The target was endoribonuclease YbeY from an unclassified Chloroflexota bacterium, possibly a single domain of it: MKIAITGEPPADLSLARRAMQAAARPYRLPRGTAVSLAFVDDSEMRALNRRYRRKDTTTDVLSFGEPWPTETKGRDAAARLEPGPDGVVRLGDVVISGAQAARQARRRRWPLAAELAFLAAHGTLHLLGFDDQTRAGYREMLALGRAAVAIARQQSVKR

The starting design was a 63-residue minibinder: MKIEDYKEMAVFDDDGNELLYFRYEGDKLLMRGNPEEPDAVEIEIEDAEIIQRYYPNFRPLRR

The site was largely helical. Target residues A143, L144, A147, A150 and I151 formed a nonpolar strip, accompanied by the charged R139, E140 and R146, with P26, Y27 and Q154 also in reach. The binder covered it with strands, loops and one helix. Every structure and binding outcome here came from computation, with no experimental measurement behind it.

## Mutant 1: E18T and L19N

Once E18T and L19N were introduced, the binder was predicted to hold the target far more loosely. Binder E18 had made a backbone hydrogen bond to target Q154, and strand residue L19 had rested against target I151. The mutant could not be placed reliably. A polar amide probably suited I151 poorly, but neither replacement was tested alone. The start remained the running best.

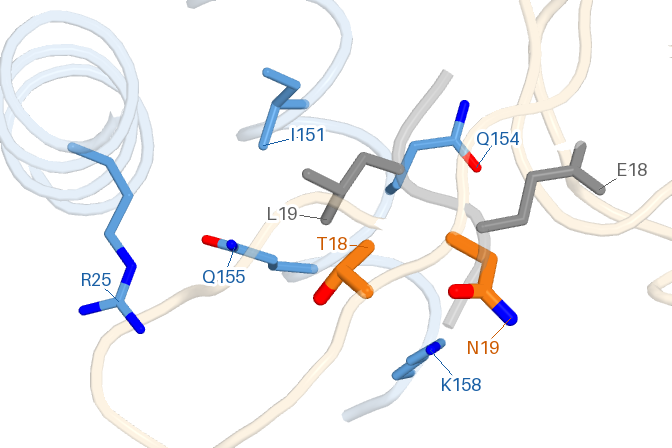
L19N and E18T near target I151 and Q154, with old side chains gray, new ones orange and target residues blue. Each close-up shows one of several predicted models, with close polar atoms joined by dashes; a bond that most other predictions lack is treated as absent in the text.

## Mutant 2: E46L and I51V

With E46L and I51V in place, the binder was expected to fall far short of the running best. In the binder's helix, E46 had formed a salt bridge with target R139, and I51 had touched target A143. The pair removed a charge and shortened a nonpolar side chain, and no dependable complex emerged to show which mattered.

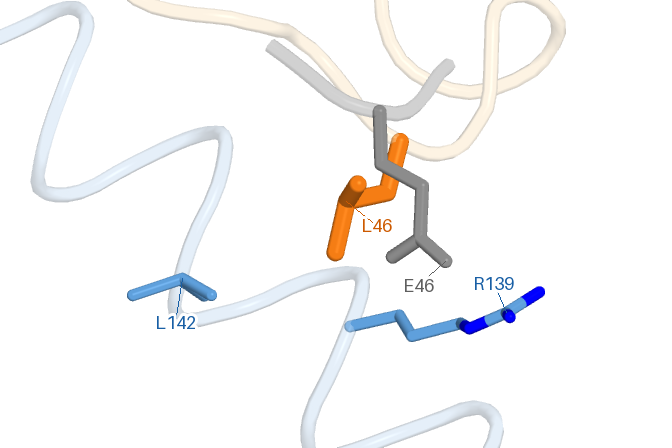
E46L beside target R139 and L142.

## Mutant 3: E44Q and E46Y

Predicted binding by the E44Q/E46Y mutant trailed far behind the running best. Binder loop residue E44 had made a backbone hydrogen bond to target R146, while E46 had paired with target R139. Removing two negative charges near these arginines plausibly cost attraction, although the new arrangement was uncertain.

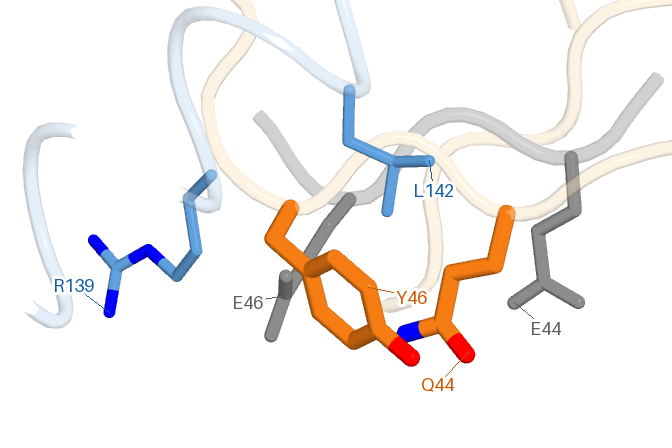
E46Y and E44Q with target R139 and L142.

## Mutant 4: D14E and L20V

After D14E and L20V, the modelled binder bound much more loosely and had no reliable position. Binder D14 had formed a salt bridge with target R28, and L20 had covered target A147, A150 and I151. Both replacements preserved chemical class, suggesting that length or shape mattered at one position or both.

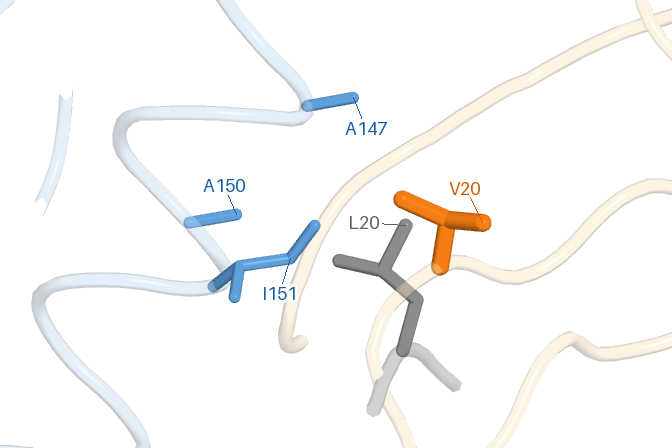
L20V opposite target A147, A150 and I151.

## Mutant 5: Y24R and N34Y

Carrying Y24R and N34Y, the binder was predicted to outbind the running best, and both replacements were kept. The contacts did not explain the gain. Binder position 24 had no consistent target contact before or after, and Y34 only grazed target Q154, against which N34 had packed. Binder E18 also lost its backbone bond to Q154, and L20 its contact with target A150.

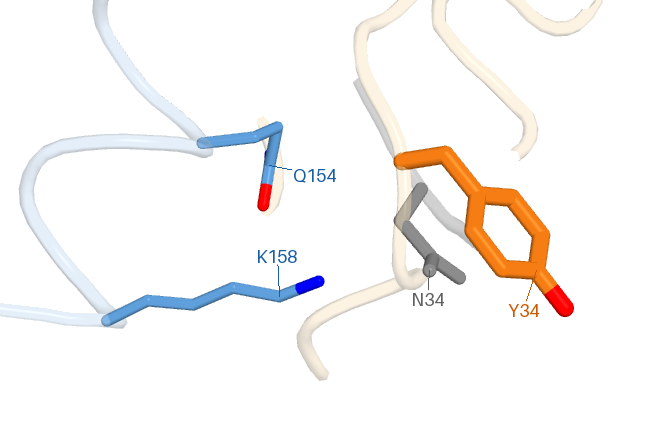
N34Y near target Q154 and K158.

## Mutant 6: I51V

Computed binding by the I51V mutant fell far below that of the running best. Binder I51 had lain against target A143, whereas the valine version yielded no trustworthy complex. Alanine projects very little, so isoleucine's extra carbon may have been needed to reach it. This replacement could therefore have been enough to account for mutant 2.

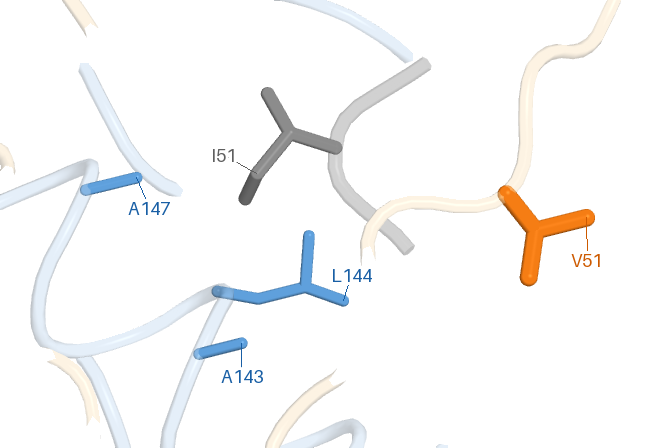
I51V laid onto the earlier design's pose, with target A143, L144 and A147.

## Mutant 7: G33L and Y54R

Once G33L and Y54R were made, predicted binding became far looser. Binder G33 had skimmed target A150 and Q154. Y54 had nestled against target Y27, F130, E140 and L144, hydrogen bonding to K73 and E140. With the mutant's placement unresolved, loss of the aromatic ring and crowding at the former glycine were both plausible causes.

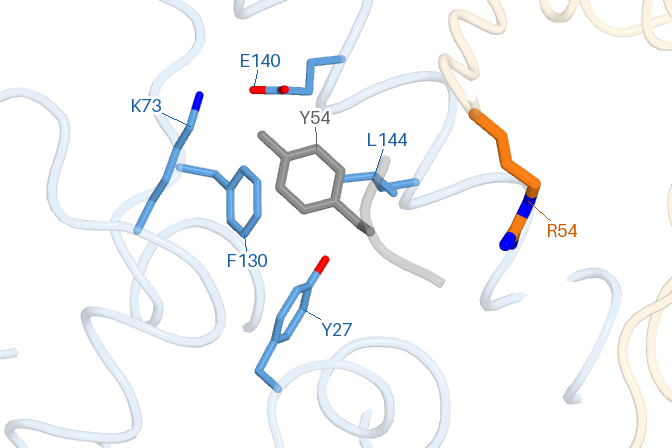
Y54R overlaid on the earlier pose, among target Y27, K73, F130, E140 and L144.

## Mutant 8: R53A and Y55L

With R53A and Y55L in place, the binder was predicted to underperform the running best by a wide margin. Binder R53 had formed a salt bridge with target E140, and Y55 had leaned on target P26 and I151. Alanine offered no charge and leucine no flat ring. Either loss might have mattered, but the new contacts could not be established.

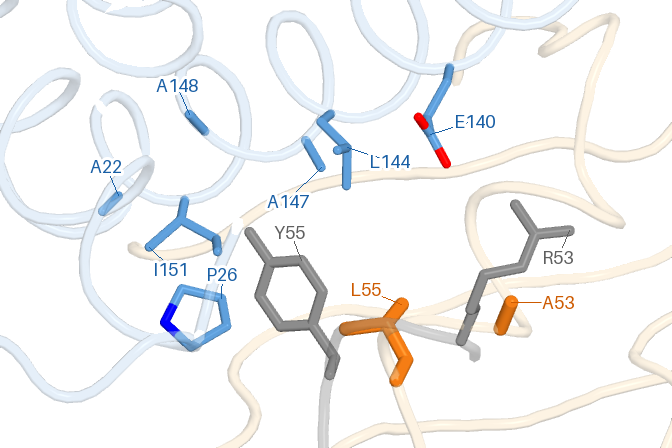
Y55L and R53A set on the earlier pose, near target P26, E140 and I151.

## Mutant 9: E37I and I51E

Modelled binding by the E37I/I51E mutant lagged far behind the running best, with no reliable bound arrangement. Binder loop residue E37 had contacted target V157, and I51 target A143. A carboxylate facing the nonpolar strip would be costly to strip of water, a likely explanation, though E37I may have contributed.

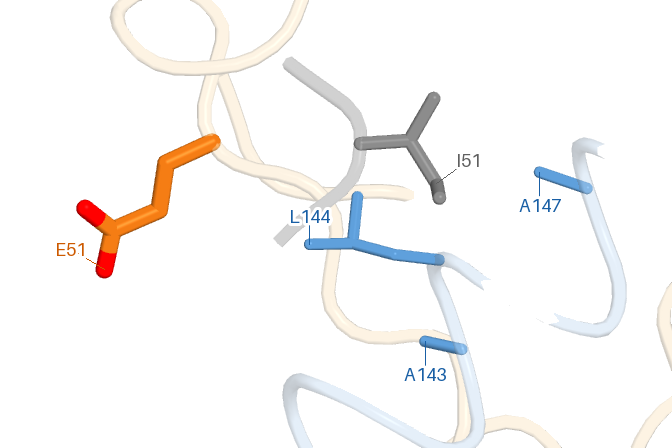
I51E superimposed on the earlier pose, facing target A143, L144 and A147.

## Mutant 10: D47E

Once D47E was introduced, the binder was predicted to bind far more tightly and became the running best. Binder D47, though paired with target R139 at the start, had no steady contact in the preceding best. E47 packed against target A143 and formed a salt bridge with R146, so one extra methylene apparently brought the charge within reach. Binder L20 regained target A150 and I51 gained target A147, while E44 lost its backbone bond to R146.

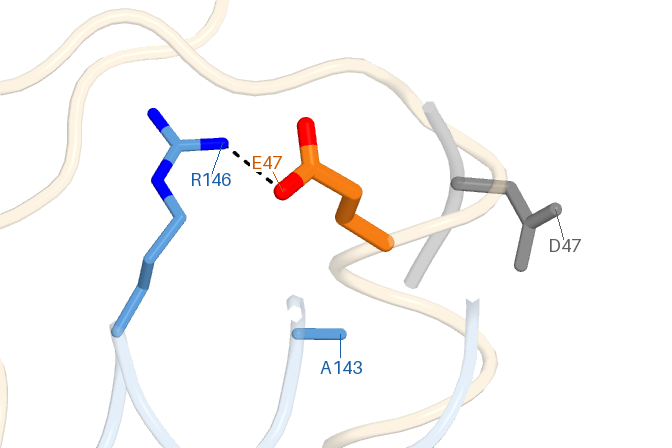
D47E beside target A143 and R146.

## Mutant 11: E18M and E44D

With E18M and E44D added, the binder was expected to outbind the running best, and both were carried forward. Binder E18 had hydrogen bonded to target Q154, and M18 did so through a backbone bond. D44 formed a salt bridge with target R139, where E44 had lacked a steady partner. Binder G33 also gained a backbone bond to Q154, and E47 packed against R139. Fuller engagement of either target residue could have helped.

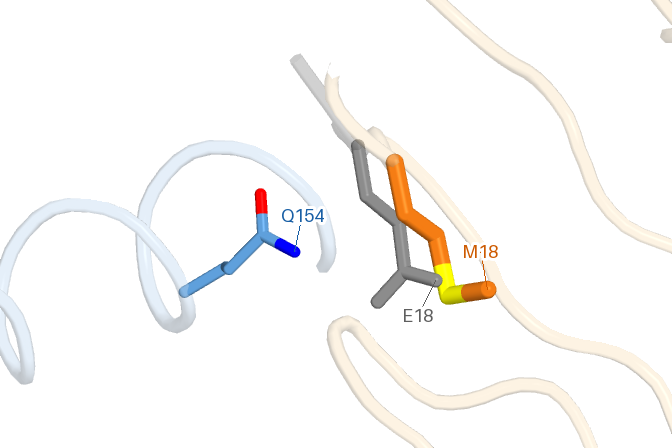
E18M next to target Q154.

## Mutant 12: Y34N and V41F

Predicted binding by the Y34N/V41F mutant surpassed that of the running best, which it replaced. Binder Y34 had by now packed against target Q154 and V157, and the restored asparagine only brushed Q154. On the binder's fourth strand, V41 had scarcely reached target R146, but F41 spread across target W110, R146, V149, A150 and R153. The ring plausibly filled space that valine left open, though its effect was not isolated. Binder L19 also gained a backbone bond to Q154, and D39 a contact with R153.

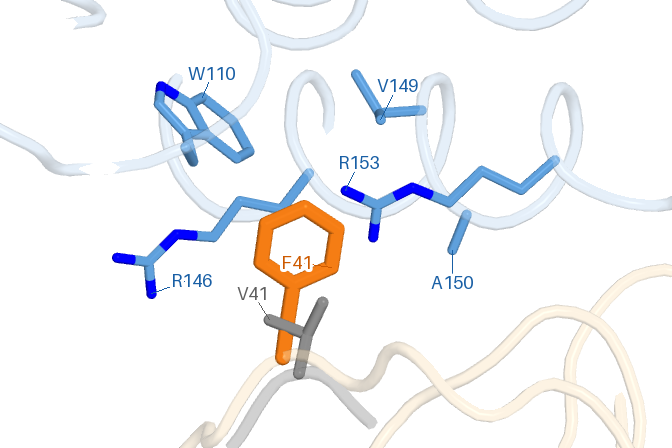
V41F among target W110, R146, V149, A150 and R153.

## Mutant 13: L19V and Y55F

After L19V and Y55F, the modelled binder bound about as before, and neither was kept. Binder V19 still touched target I151, and F55 still met target P26 and I151, although the backbone bonds from positions 19 and 33 to target Q154 disappeared. The tyrosine hydroxyl thus seemed dispensable when the ring remained.

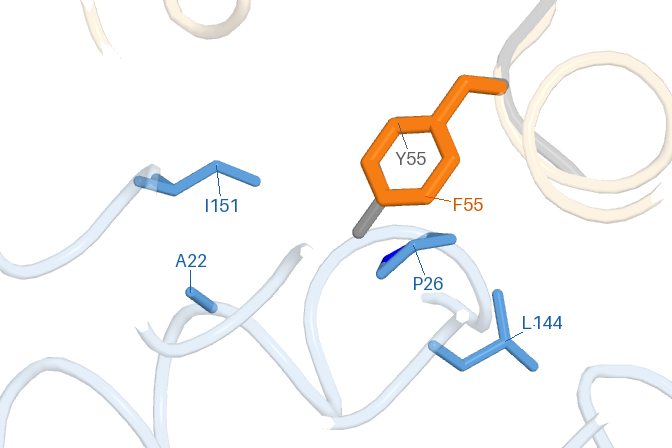
Y55F with target A22, P26, L144 and I151.

## Mutant 14: E46H

With E46H in place, the binder was predicted to roughly match the running best, which stayed unchanged. Binder H46 packed against target R139 in place of a salt bridge. E47 also lost its packing and salt bridge with R139, while binder E37 gained contact with target R153. An acid at position 46 appeared optional in this background.

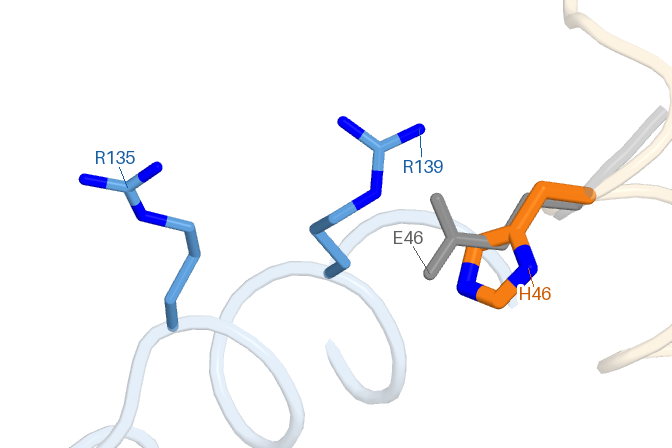
E46H near target R135 and R139.

## Mutant 15: D13W and M18E

Computed binding by the D13W/M18E mutant trailed that of the running best. Binder loop residue D13 had formed a salt bridge with target R25, against which tryptophan merely packed. Position 18 kept its backbone bond to target Q154. The lost charge pair was a plausible cause, but M18E also undid part of mutant 11.

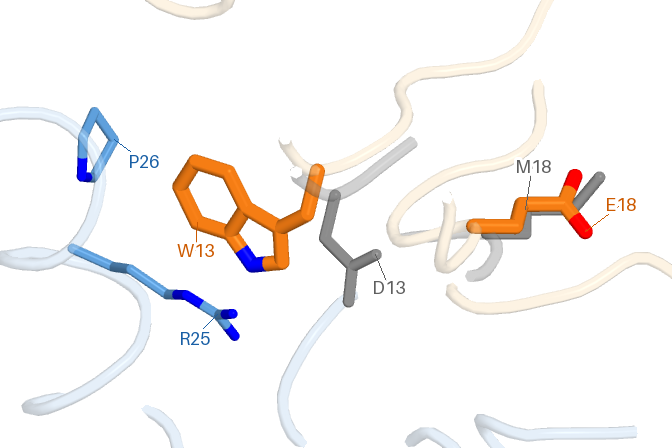
D13W and M18E, with target R25 and P26.

## Mutant 16: F41R and E46D

Once F41R and E46D were made, the binder was expected to bind more loosely. Binder R41 retained only target R146 from the ring's broad footprint, bringing two positive charges together. The shorter D46 hardly reached target R139. Binder E47 also lost its hold on R139, and I51 its contact with target A143. Repulsion and reduced packing probably both contributed.

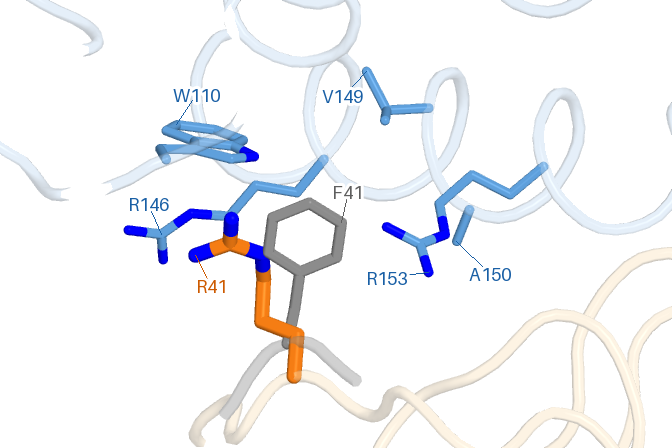
F41R amid target W110, R146, V149, A150 and R153.

## Mutant 17: L19F and M31S

Predicted binding by the L19F/M31S mutant fell far behind the running best. Binder F19 kept target I151 and reached target R25, but S31 lost the methionine's packing against target R146 and A147. Backbone bonds from binder positions 18, 19 and 33 to target Q154 vanished, as did the contact of D39 with target R153. Serine was probably too short, and the bulkier F19 may have displaced the neighbouring backbone.

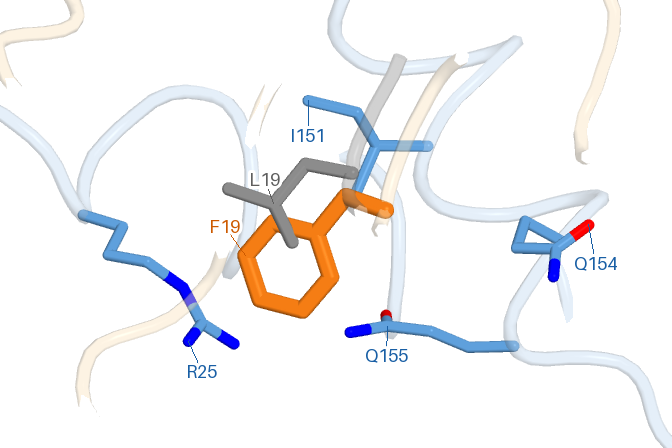
L19F near target R25, I151 and Q154.

## The resulting design

The overall best was mutant 12, which differed from the start by E18M, Y24R, V41F, E44D and D47E. It was predicted to bind far better than the start, with a confidently modelled interface.

Its sequence was: MKIEDYKEMAVFDDDGNMLLYFRREGDKLLMRGNPEEPDAFEIDIEEAEIIQRYYPNFRPLRR

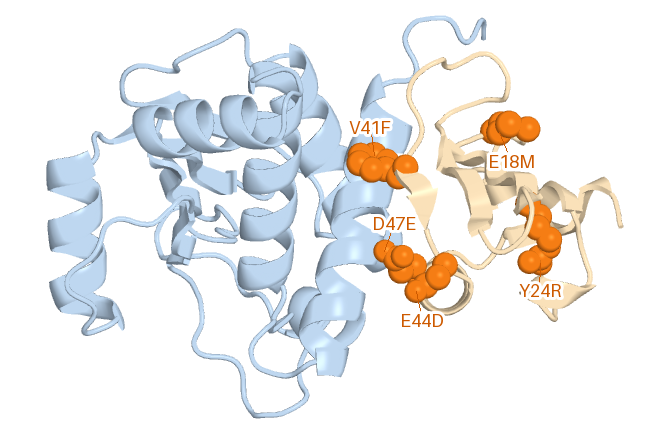
The whole final complex, with the target pale blue, the binder pale orange and side chains that differ from the start as orange spheres.

## What the target wanted

The predictions favored nonpolar side chains long enough to reach the target's alanine-rich strip: binder L19, L20, M31, I50 and especially I51. They also favored designs with aromatic rings around it, F41 by target W110 and V149, Y54 by target Y27 and F130, and tyrosine or phenylalanine at 55 by target P26. Most of these preferences rested on contacts or paired replacements.

The favored designs met target arginines with acids. The clearest case was binder E47 reaching R146, accompanied by D44 at R139, D13 at R25 and D14 at R28, while binder position 46 tolerated histidine. Binder R53 paired with target E140, and positions 18, 19 and 33 held target Q154 through backbone bonds.

The predictions argued most directly against shortening binder I51. Less directly, they warned against charged or small polar residues facing the nonpolar strip, giving up the aromatic rings, and placing a positive charge beside target R146.